# Side chains at the interface of a minibinder and the MRCK gamma PH domain

A lone arginine stood out among the largely hydrophobic residues of this site on the PH domain of human serine/threonine-protein kinase MRCK gamma. It sat on a strand and supplied the site's only positively charged side chain.

Target sequence: GTAYEGFLSVPRPSGVRRGWQRVFAALSDSRLLLFDAPDLRLSPPSGALLQVLDLRDPQFSATPVLASDVIHAQSRDLPRIFRVTTSQLAVPPTTCTVLLLAESEGERERWLQVLGELQR

Starting minibinder, 82 residues: GEEEARELREEIQRIVAFVANAGRYKLSDEELEEMIRDLRREAERAARNPSLRKYVKAIYNIIDVIKEYMKRMRRWRREAQQ

Computed backbone of the complex, before any changes:
Amino acid sequence: GTAYEGFLSVPRPSGVRRGWQRVFAALSDSRLLLFDAPDLRLSPPSGALLQVLDLRDPQFSATPVLASDVIHAQSRDLPRIFRVTTSQLAVPPTTCTVLLLAESEGERERWLQVLGELQR
Amino acid sequence: GEEEARELREEIQRIVAFVANAGRYKLSDEELEEMIRDLRREAERAARNPSLRKYVKAIYNIIDVIKEYMKRMRRWRREAQQ
């Protein structure tokens, strides 16, 4: 079942405009699923599955960031940014680091708390 | 034999890559349910082959991800009707 979910933002892909794009994140069965923001006007409504992160990886970590970690972020955004390092679903599985911007510092703290409980 | 085992392993690897990019293809619920049925058949086949048995857990993990994706899509469809 789903342990936690909500909107976050991720950096736009390399080679596209700089900035953040909104995603919907769902934490389920020790996996973090990142969906493109849903377009509810379509039939059927769509939200692309962008990435699946396996949080049972021994290298899994979720941490706040320093300014040196995020060169293009505005300083007012730093308290809302966290970083997840783990493997993503691929063949072979690949280690990745994902930067996530929460809608508030409080929401970042909730994500870090929930993700920290999985590291135990 | 050995050729059949290699072909199944390669097919499993292709399915994992496809699922990792599933949103790019905008599959219908019917297409996703058929993928799940196909994956269950592959898991049963892999379980009977010692060289592929190690992939059975990975196949069920893929099935679980597809099911979670479908639950999310159904929720969004309900929200769109409000």
């Amino acid at each position: 079942g789903t342990a936690y979910e909500g909107f976050l933002s991720v950096p736009r892909p390399s080679g596209v405009r700089r900035g953040w794009q909104r995603v919907f994140a769902a934490l389920s069965d020790s996996r973090l699923l990142l969906f493109d923001a849903p377009d509810l006007r379509l039939s059927p409504p769509s939200g692309a599955l962008l990435q699946v992160l396996d949080l049972r990886d021994p290298q899994f970590s979720a941490t706040p960031v320093l300014a040196s970690d995020v060169i293009h972020a505005q300083s007012r955004d730093l308290p809302r940014i966290f970083r997840v390092t783990t493997s993503q679903l691929a063949v072979p599985p690949t280690t990745c680091t994902v930067l996530l911007l929460a809608e508030s510092e409080g929401e970042r703290e909730r994500w870090l708390q929930v993700l920290g409980e999985l590291q135990r | 034999g050995e050729e059949e085992a290699r072909e199944l392993r390669e097919e499993i690897q292709r399915i994992v890559a496809f699922v990792a990019n599933a949103g790019r293809y905008k599959l219908s619920d019917e297409e996703l349910e058929e993928m799940i049925r196909d994956l269950r058949r592959e898991a049963e086949r892999a379980a009977r082959n010692p060289s592929l048995r190690k992939y059975v857990k990975a196949i069920y993990n893929i099935i679980d991800v597809i099911k979670e994706y479908m639950k999310r899509m159904r929720r969004w469809r309900r929200e769109a009707q409000q």

All structures and outcomes here came from comparing computed models of the interface, not from measurements. Each candidate was made from the working design, meaning the best one so far, and judged against it.

## Candidate 1: R75L

R75, on the binder's third helix, formed a salt bridge with target E5. With leucine there, the candidate was predicted to bind about as tightly, and the mutation was not kept. L75 made no consistent target contact. The bridge may have been dispensable because binder R72 also paired with target E5.

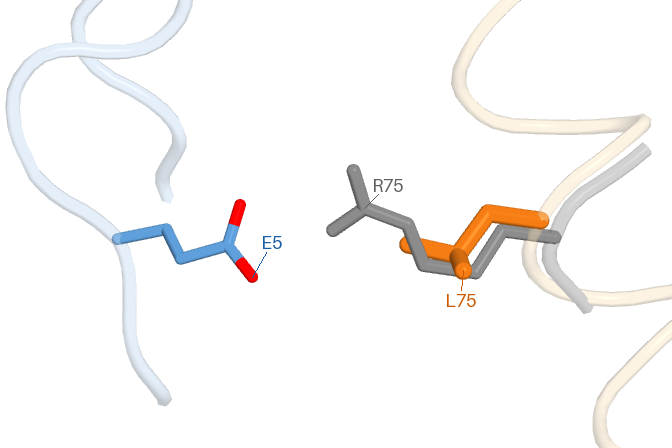
R75L beside target E5, with the old side chain in gray, the new one in orange and the target in blue. Throughout, dashed lines are the polar contacts of just the one model drawn; only those that persist from model to model count as bonds in the text.

## Candidate 2: R77P

Binder R77, on the same helix, rested against target loop residues P44 and P45. The proline version was a poorer predicted binder and was dropped. It could not be placed reliably on the target. Proline lacks the backbone NH needed for helical hydrogen bonding, so it may have distorted the helix as well as removing those contacts.

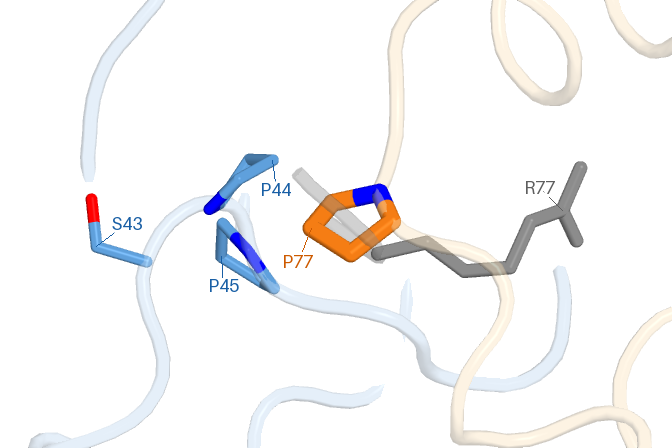
R77P near target S43, P44 and P45.

## Candidate 3: A80Y

Near the end of helix 3, binder A80 only grazed target L40 and P45. Tyrosine left predicted binding essentially unchanged, so alanine stayed. Y80 did lie against target S43 and P45, which suggested that extra contact at this edge was worth little.

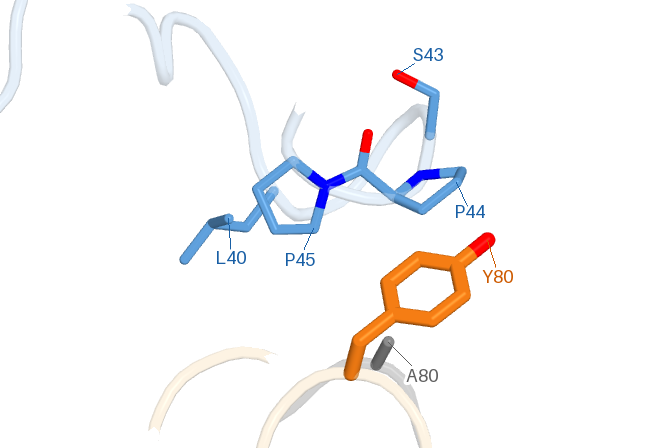
A80Y with target L40, S43, P44 and P45.

## Candidate 4: W76S

Binder W76 reached from helix 3 to target F24, F35, P38 and G47. The serine candidate was expected to be a weaker binder and was set aside. Its bound position was uncertain, but a small polar side chain probably could not cover the nonpolar patch that the indole had occupied.

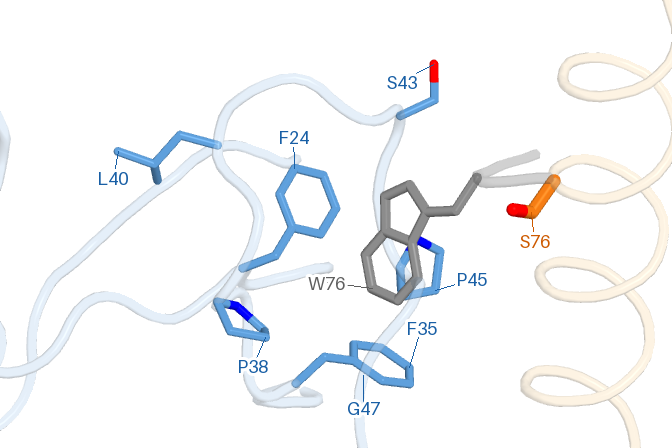
W76S facing target F24, F35, P38 and G47.

## Candidate 5: M73S

M73, also on binder helix 3, brushed target P45 and G47. Serine gave a comparable predicted binder and was not adopted. S73 had no lasting target contact, and binder W76 lost its packing against target F24. Neither loss appeared to cost much.

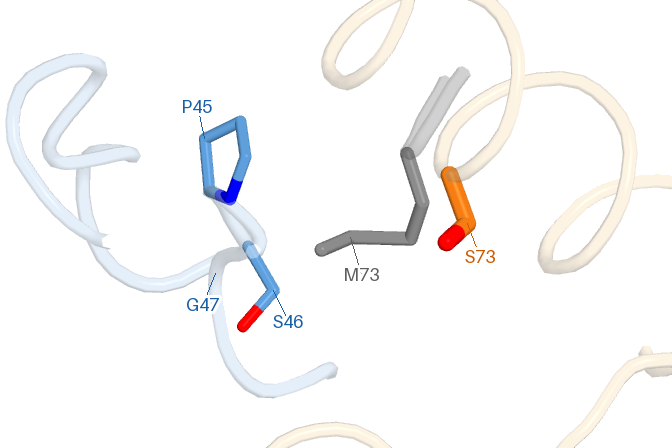
M73S alongside target P45, S46 and G47.

## Candidate 6: V16K/Y69F/W76H

Binder V16 on helix 1 touched target L89. On helix 3, Y69 met target L49, and W76 covered the patch around target F24 and F35. This candidate was predicted to bind far more weakly, and all three mutations were discarded.

No dependable complex emerged. Lysine brought a charge to a hydrophobic contact, phenylalanine removed a hydroxyl, and histidine offered a smaller, more polar ring. Any of these could have contributed, and their effects could not be separated.

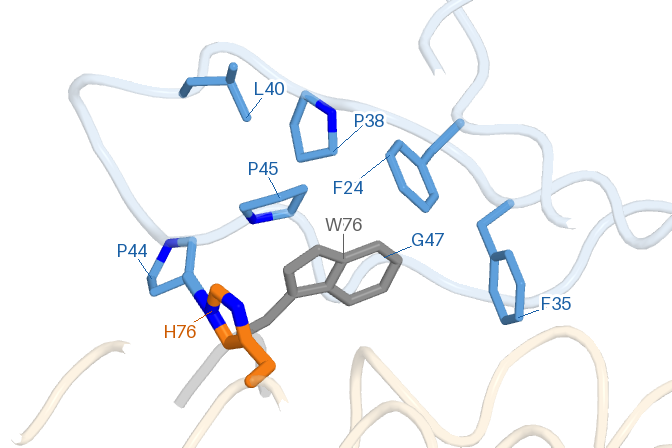
W76H, one of the three mutations, with target F24, F35, P38 and G47.

## Candidate 7: V19R

Binder V19, on helix 1, made only glancing contact with target L49. Arginine produced a poorer predicted binder, so valine remained. The model left the binding arrangement unresolved. A long, charged side chain may have been hard to accommodate beside the target's leucines, even where valine contributed little directly.

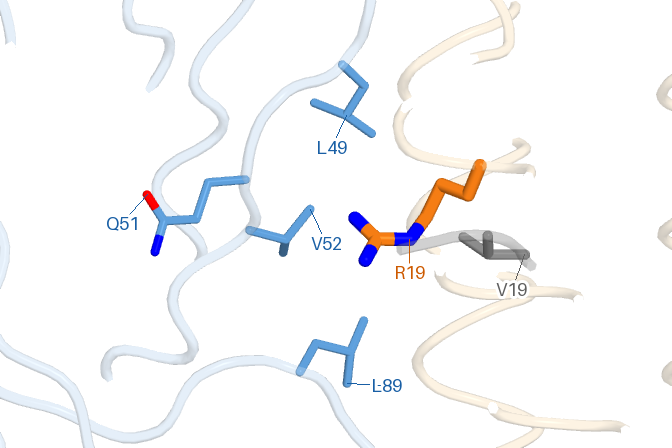
V19R near target L49, Q51, V52 and L89.

## Candidate 8: W76F

This mutation put a single aromatic ring where binder W76 had met target F24, F35, P38 and G47. The candidate was predicted to bind more weakly and was not retained. Its contacts could not be trusted, but the outcome suggested that aromatic character alone did not replace tryptophan's breadth.

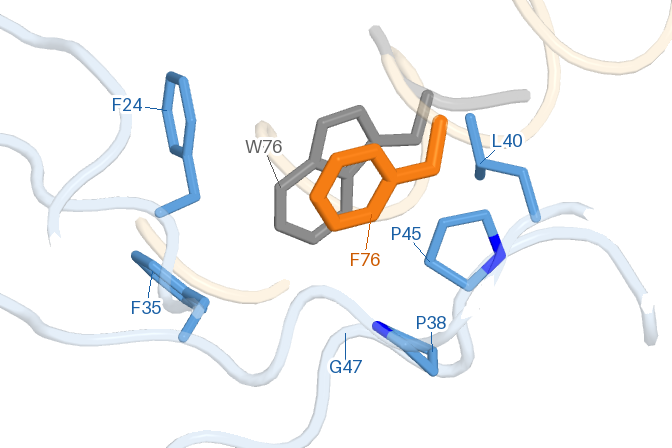
W76F with target F24, F35, P38 and G47.

## Candidate 9: W76V

Here a short, branched valine replaced the binder tryptophan that lay on target F24 and F35. The result was a poorer predicted binder, and the working design stood. No reliable placement was found. Valine was hydrophobic but probably too short to span the patch, and it is also less favorable in helices.

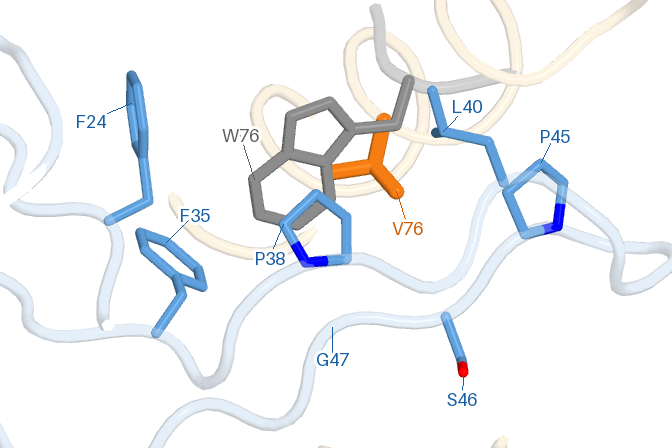
W76V laid onto the earlier design's pose, with target F24, F35, P38 and G47.

## Candidate 10: W76L

Leucine, which suits helices, took the place of binder W76 opposite the same target phenylalanines. This candidate was expected to be a weaker binder and was left behind. Its position on the target was also uncertain. Together, the serine, phenylalanine, valine and leucine variants pointed to a need for the indole's size and shape.

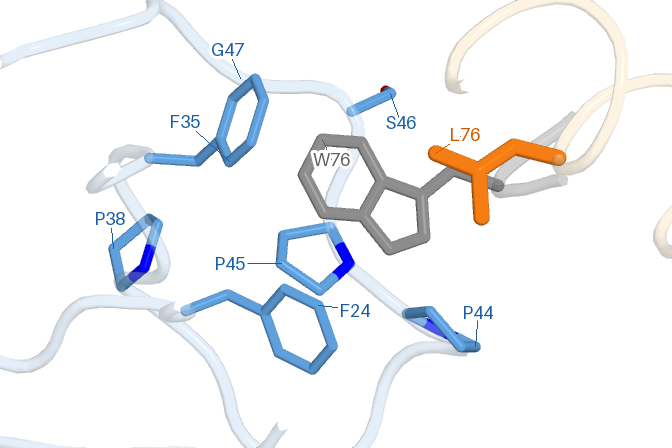
W76L opposite target F24, F35, P38 and G47.

## Candidate 11: E68D

Binder E68, on helix 3, hydrogen-bonded to target S28 and lay against both that serine and target L33. With aspartate, the design was predicted to bind more weakly, so glutamate stayed. The modelled complex was too uncertain to interpret. Losing a methylene while keeping the charge may have left too little reach and nonpolar surface.

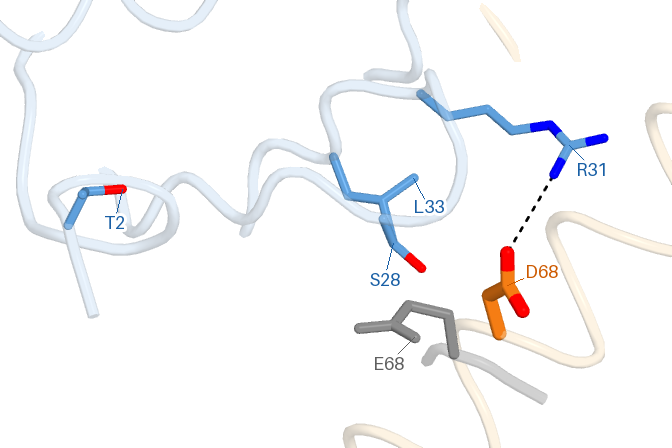
E68D among target T2, S28, R31 and L33.

## Candidate 12: V19R/E68T/E79L

Binder V19 skimmed target L49, E68 engaged target S28 and L33, and E79, late in helix 3, lightly touched target L40. The combination was a poorer predicted binder and was not carried forward. It had no well-defined bound arrangement. V19R had been unfavorable alone and might have explained the result, leaving the effects of E68T and E79L unknown.

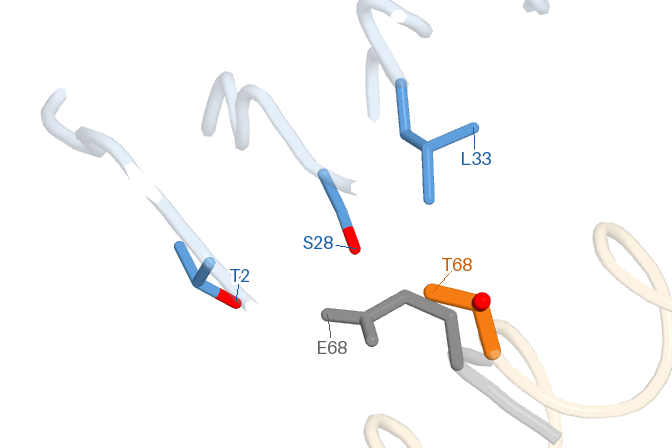
E68T, one of the three mutations, with target T2, S28 and L33.

## Candidate 13: A20T

On helix 1, binder A20 only just reached target L49. The threonine candidate was predicted to bind more tightly and became the working design.

T20 made light contact with target L49 and L50, while binder E68 lost its packing against target L33. The larger side chain may have filled a little space beside the leucines, but these contacts did not clearly explain the gain.

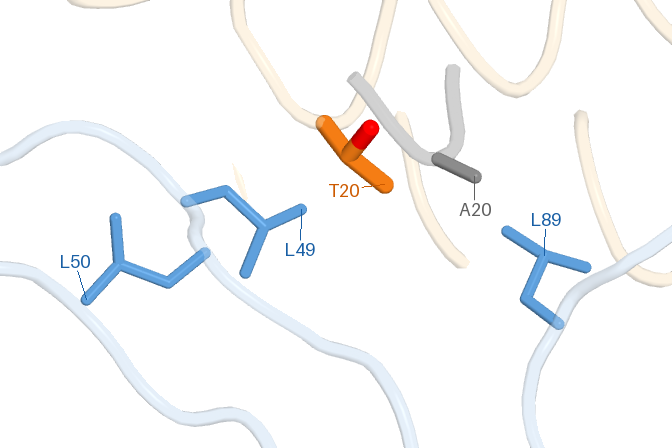
A20T beside target L49, L50 and L89.

## Candidate 14: A22G/A58Y/E68L

Neither A22, in a binder loop, nor A58, on helix 3, had a consistent target contact. Binder E68 still hydrogen-bonded to target S28 but sat close to the like charge of target D29. This candidate was expected to be a far stronger binder, and all three mutations joined A20T in the working design.

Y58 packed against target P92 and P93, and L68 against target D29 and L33. G22 had no regular target partner, while binder R77 picked up contact with target P45. Aromatic rings often pair well with prolines, and leucine plausibly traded a hydrogen bond for nonpolar packing and relief from charge repulsion. No mutation was tested alone, so the gain belonged to the set.

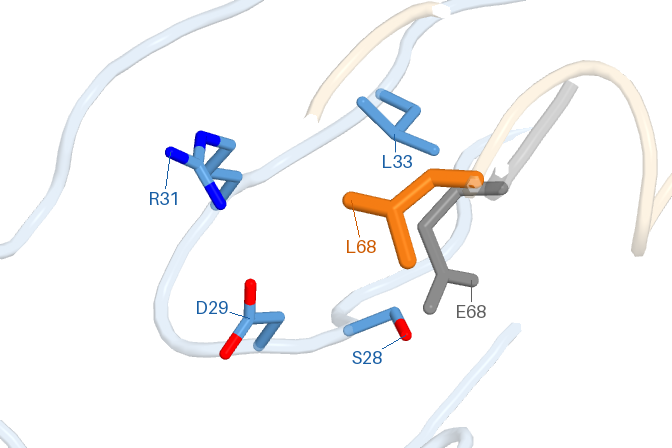
E68L, one of the three mutations, with target S28, D29, R31 and L33.

## Candidate 15: Y25A

Binder Y25 sat in a loop without a persistent target contact. The alanine version was expected to bind about equally well, and tyrosine was retained. A25 did not engage the target either, consistent with a position outside the interface.

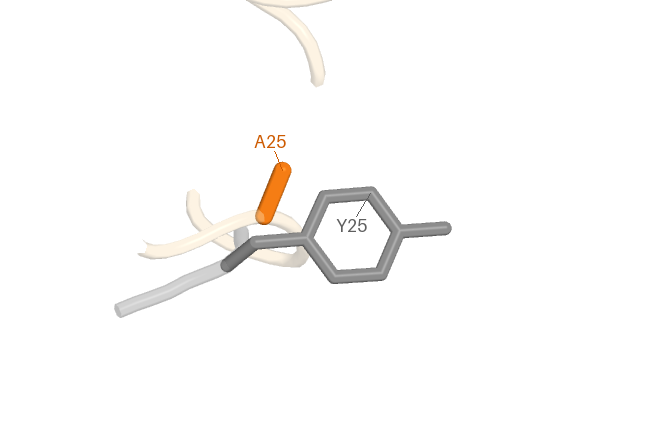
Y25A, with no target residue close enough to be drawn.

## Candidate 16: I12L

Binder I12, on helix 1, leaned on target loop residue V91. Leucine made a better predicted binder and entered the working design. L12 touched the same valine, so the contacts alone did not explain the difference. Its branching may have fitted better, or its greater helix preference may have helped.

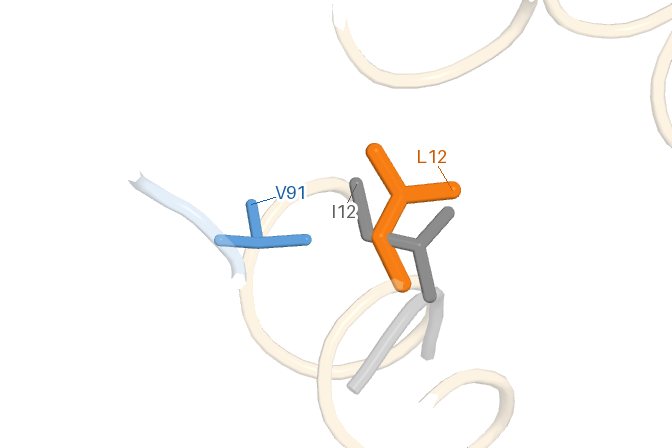
I12L against target V91.

## The resulting design

The best design overall was candidate 16, carrying I12L/A20T/A22G/A58Y/E68L. It was predicted to bind far more tightly than the start, with a confidently modelled interface.

Final sequence: GEEEARELREELQRIVAFVTNGGRYKLSDEELEEMIRDLRREAERAARNPSLRKYVKYIYNIIDVIKLYMKRMRRWRREAQQ

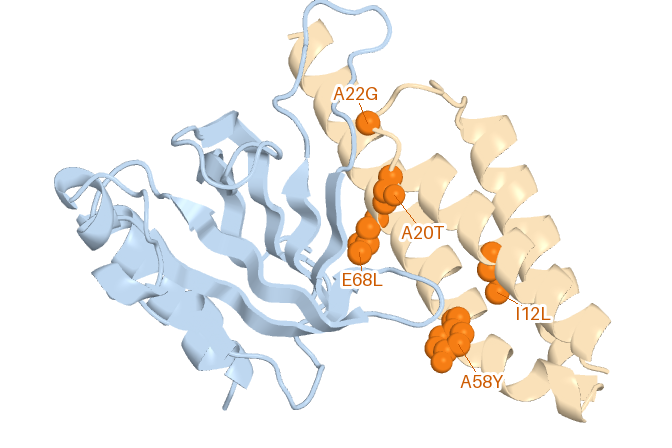
The whole final complex, with the target in pale blue, the binder in pale orange and side chains that differ from the start as orange spheres.

## What the predictions favored for this target

The clearest preference was for tryptophan at binder position 76, over target F24, F35 and the neighboring loop. In the final model, binder Y69 and M73 added packing around target F35, although M73 had tolerated serine earlier.

Helix 1 favored modest, uncharged side chains: leucine at 12 against target V91, and threonine at 20 near target L49 and L50. Binder V16 covered target L89, and binder Q13 hydrogen-bonded to the backbone of target V91. On helix 3, tyrosine at 58 against the target's proline pair and leucine at 68 beside target D29 and L33 were favored as a set with the loop glycine at 22.

The target's lone arginine, R31, was held by binder N61 and D64, target E5 paired with binder R72, and binder V65 lay on target V52 and L89. Those binder positions were never varied, so their importance remained untested.

The predictions argued against smaller residues at binder position 76, proline at 77, arginine at 19 and aspartate at 68. They were largely indifferent to the mutations tried at 25, 73, 75 and 80.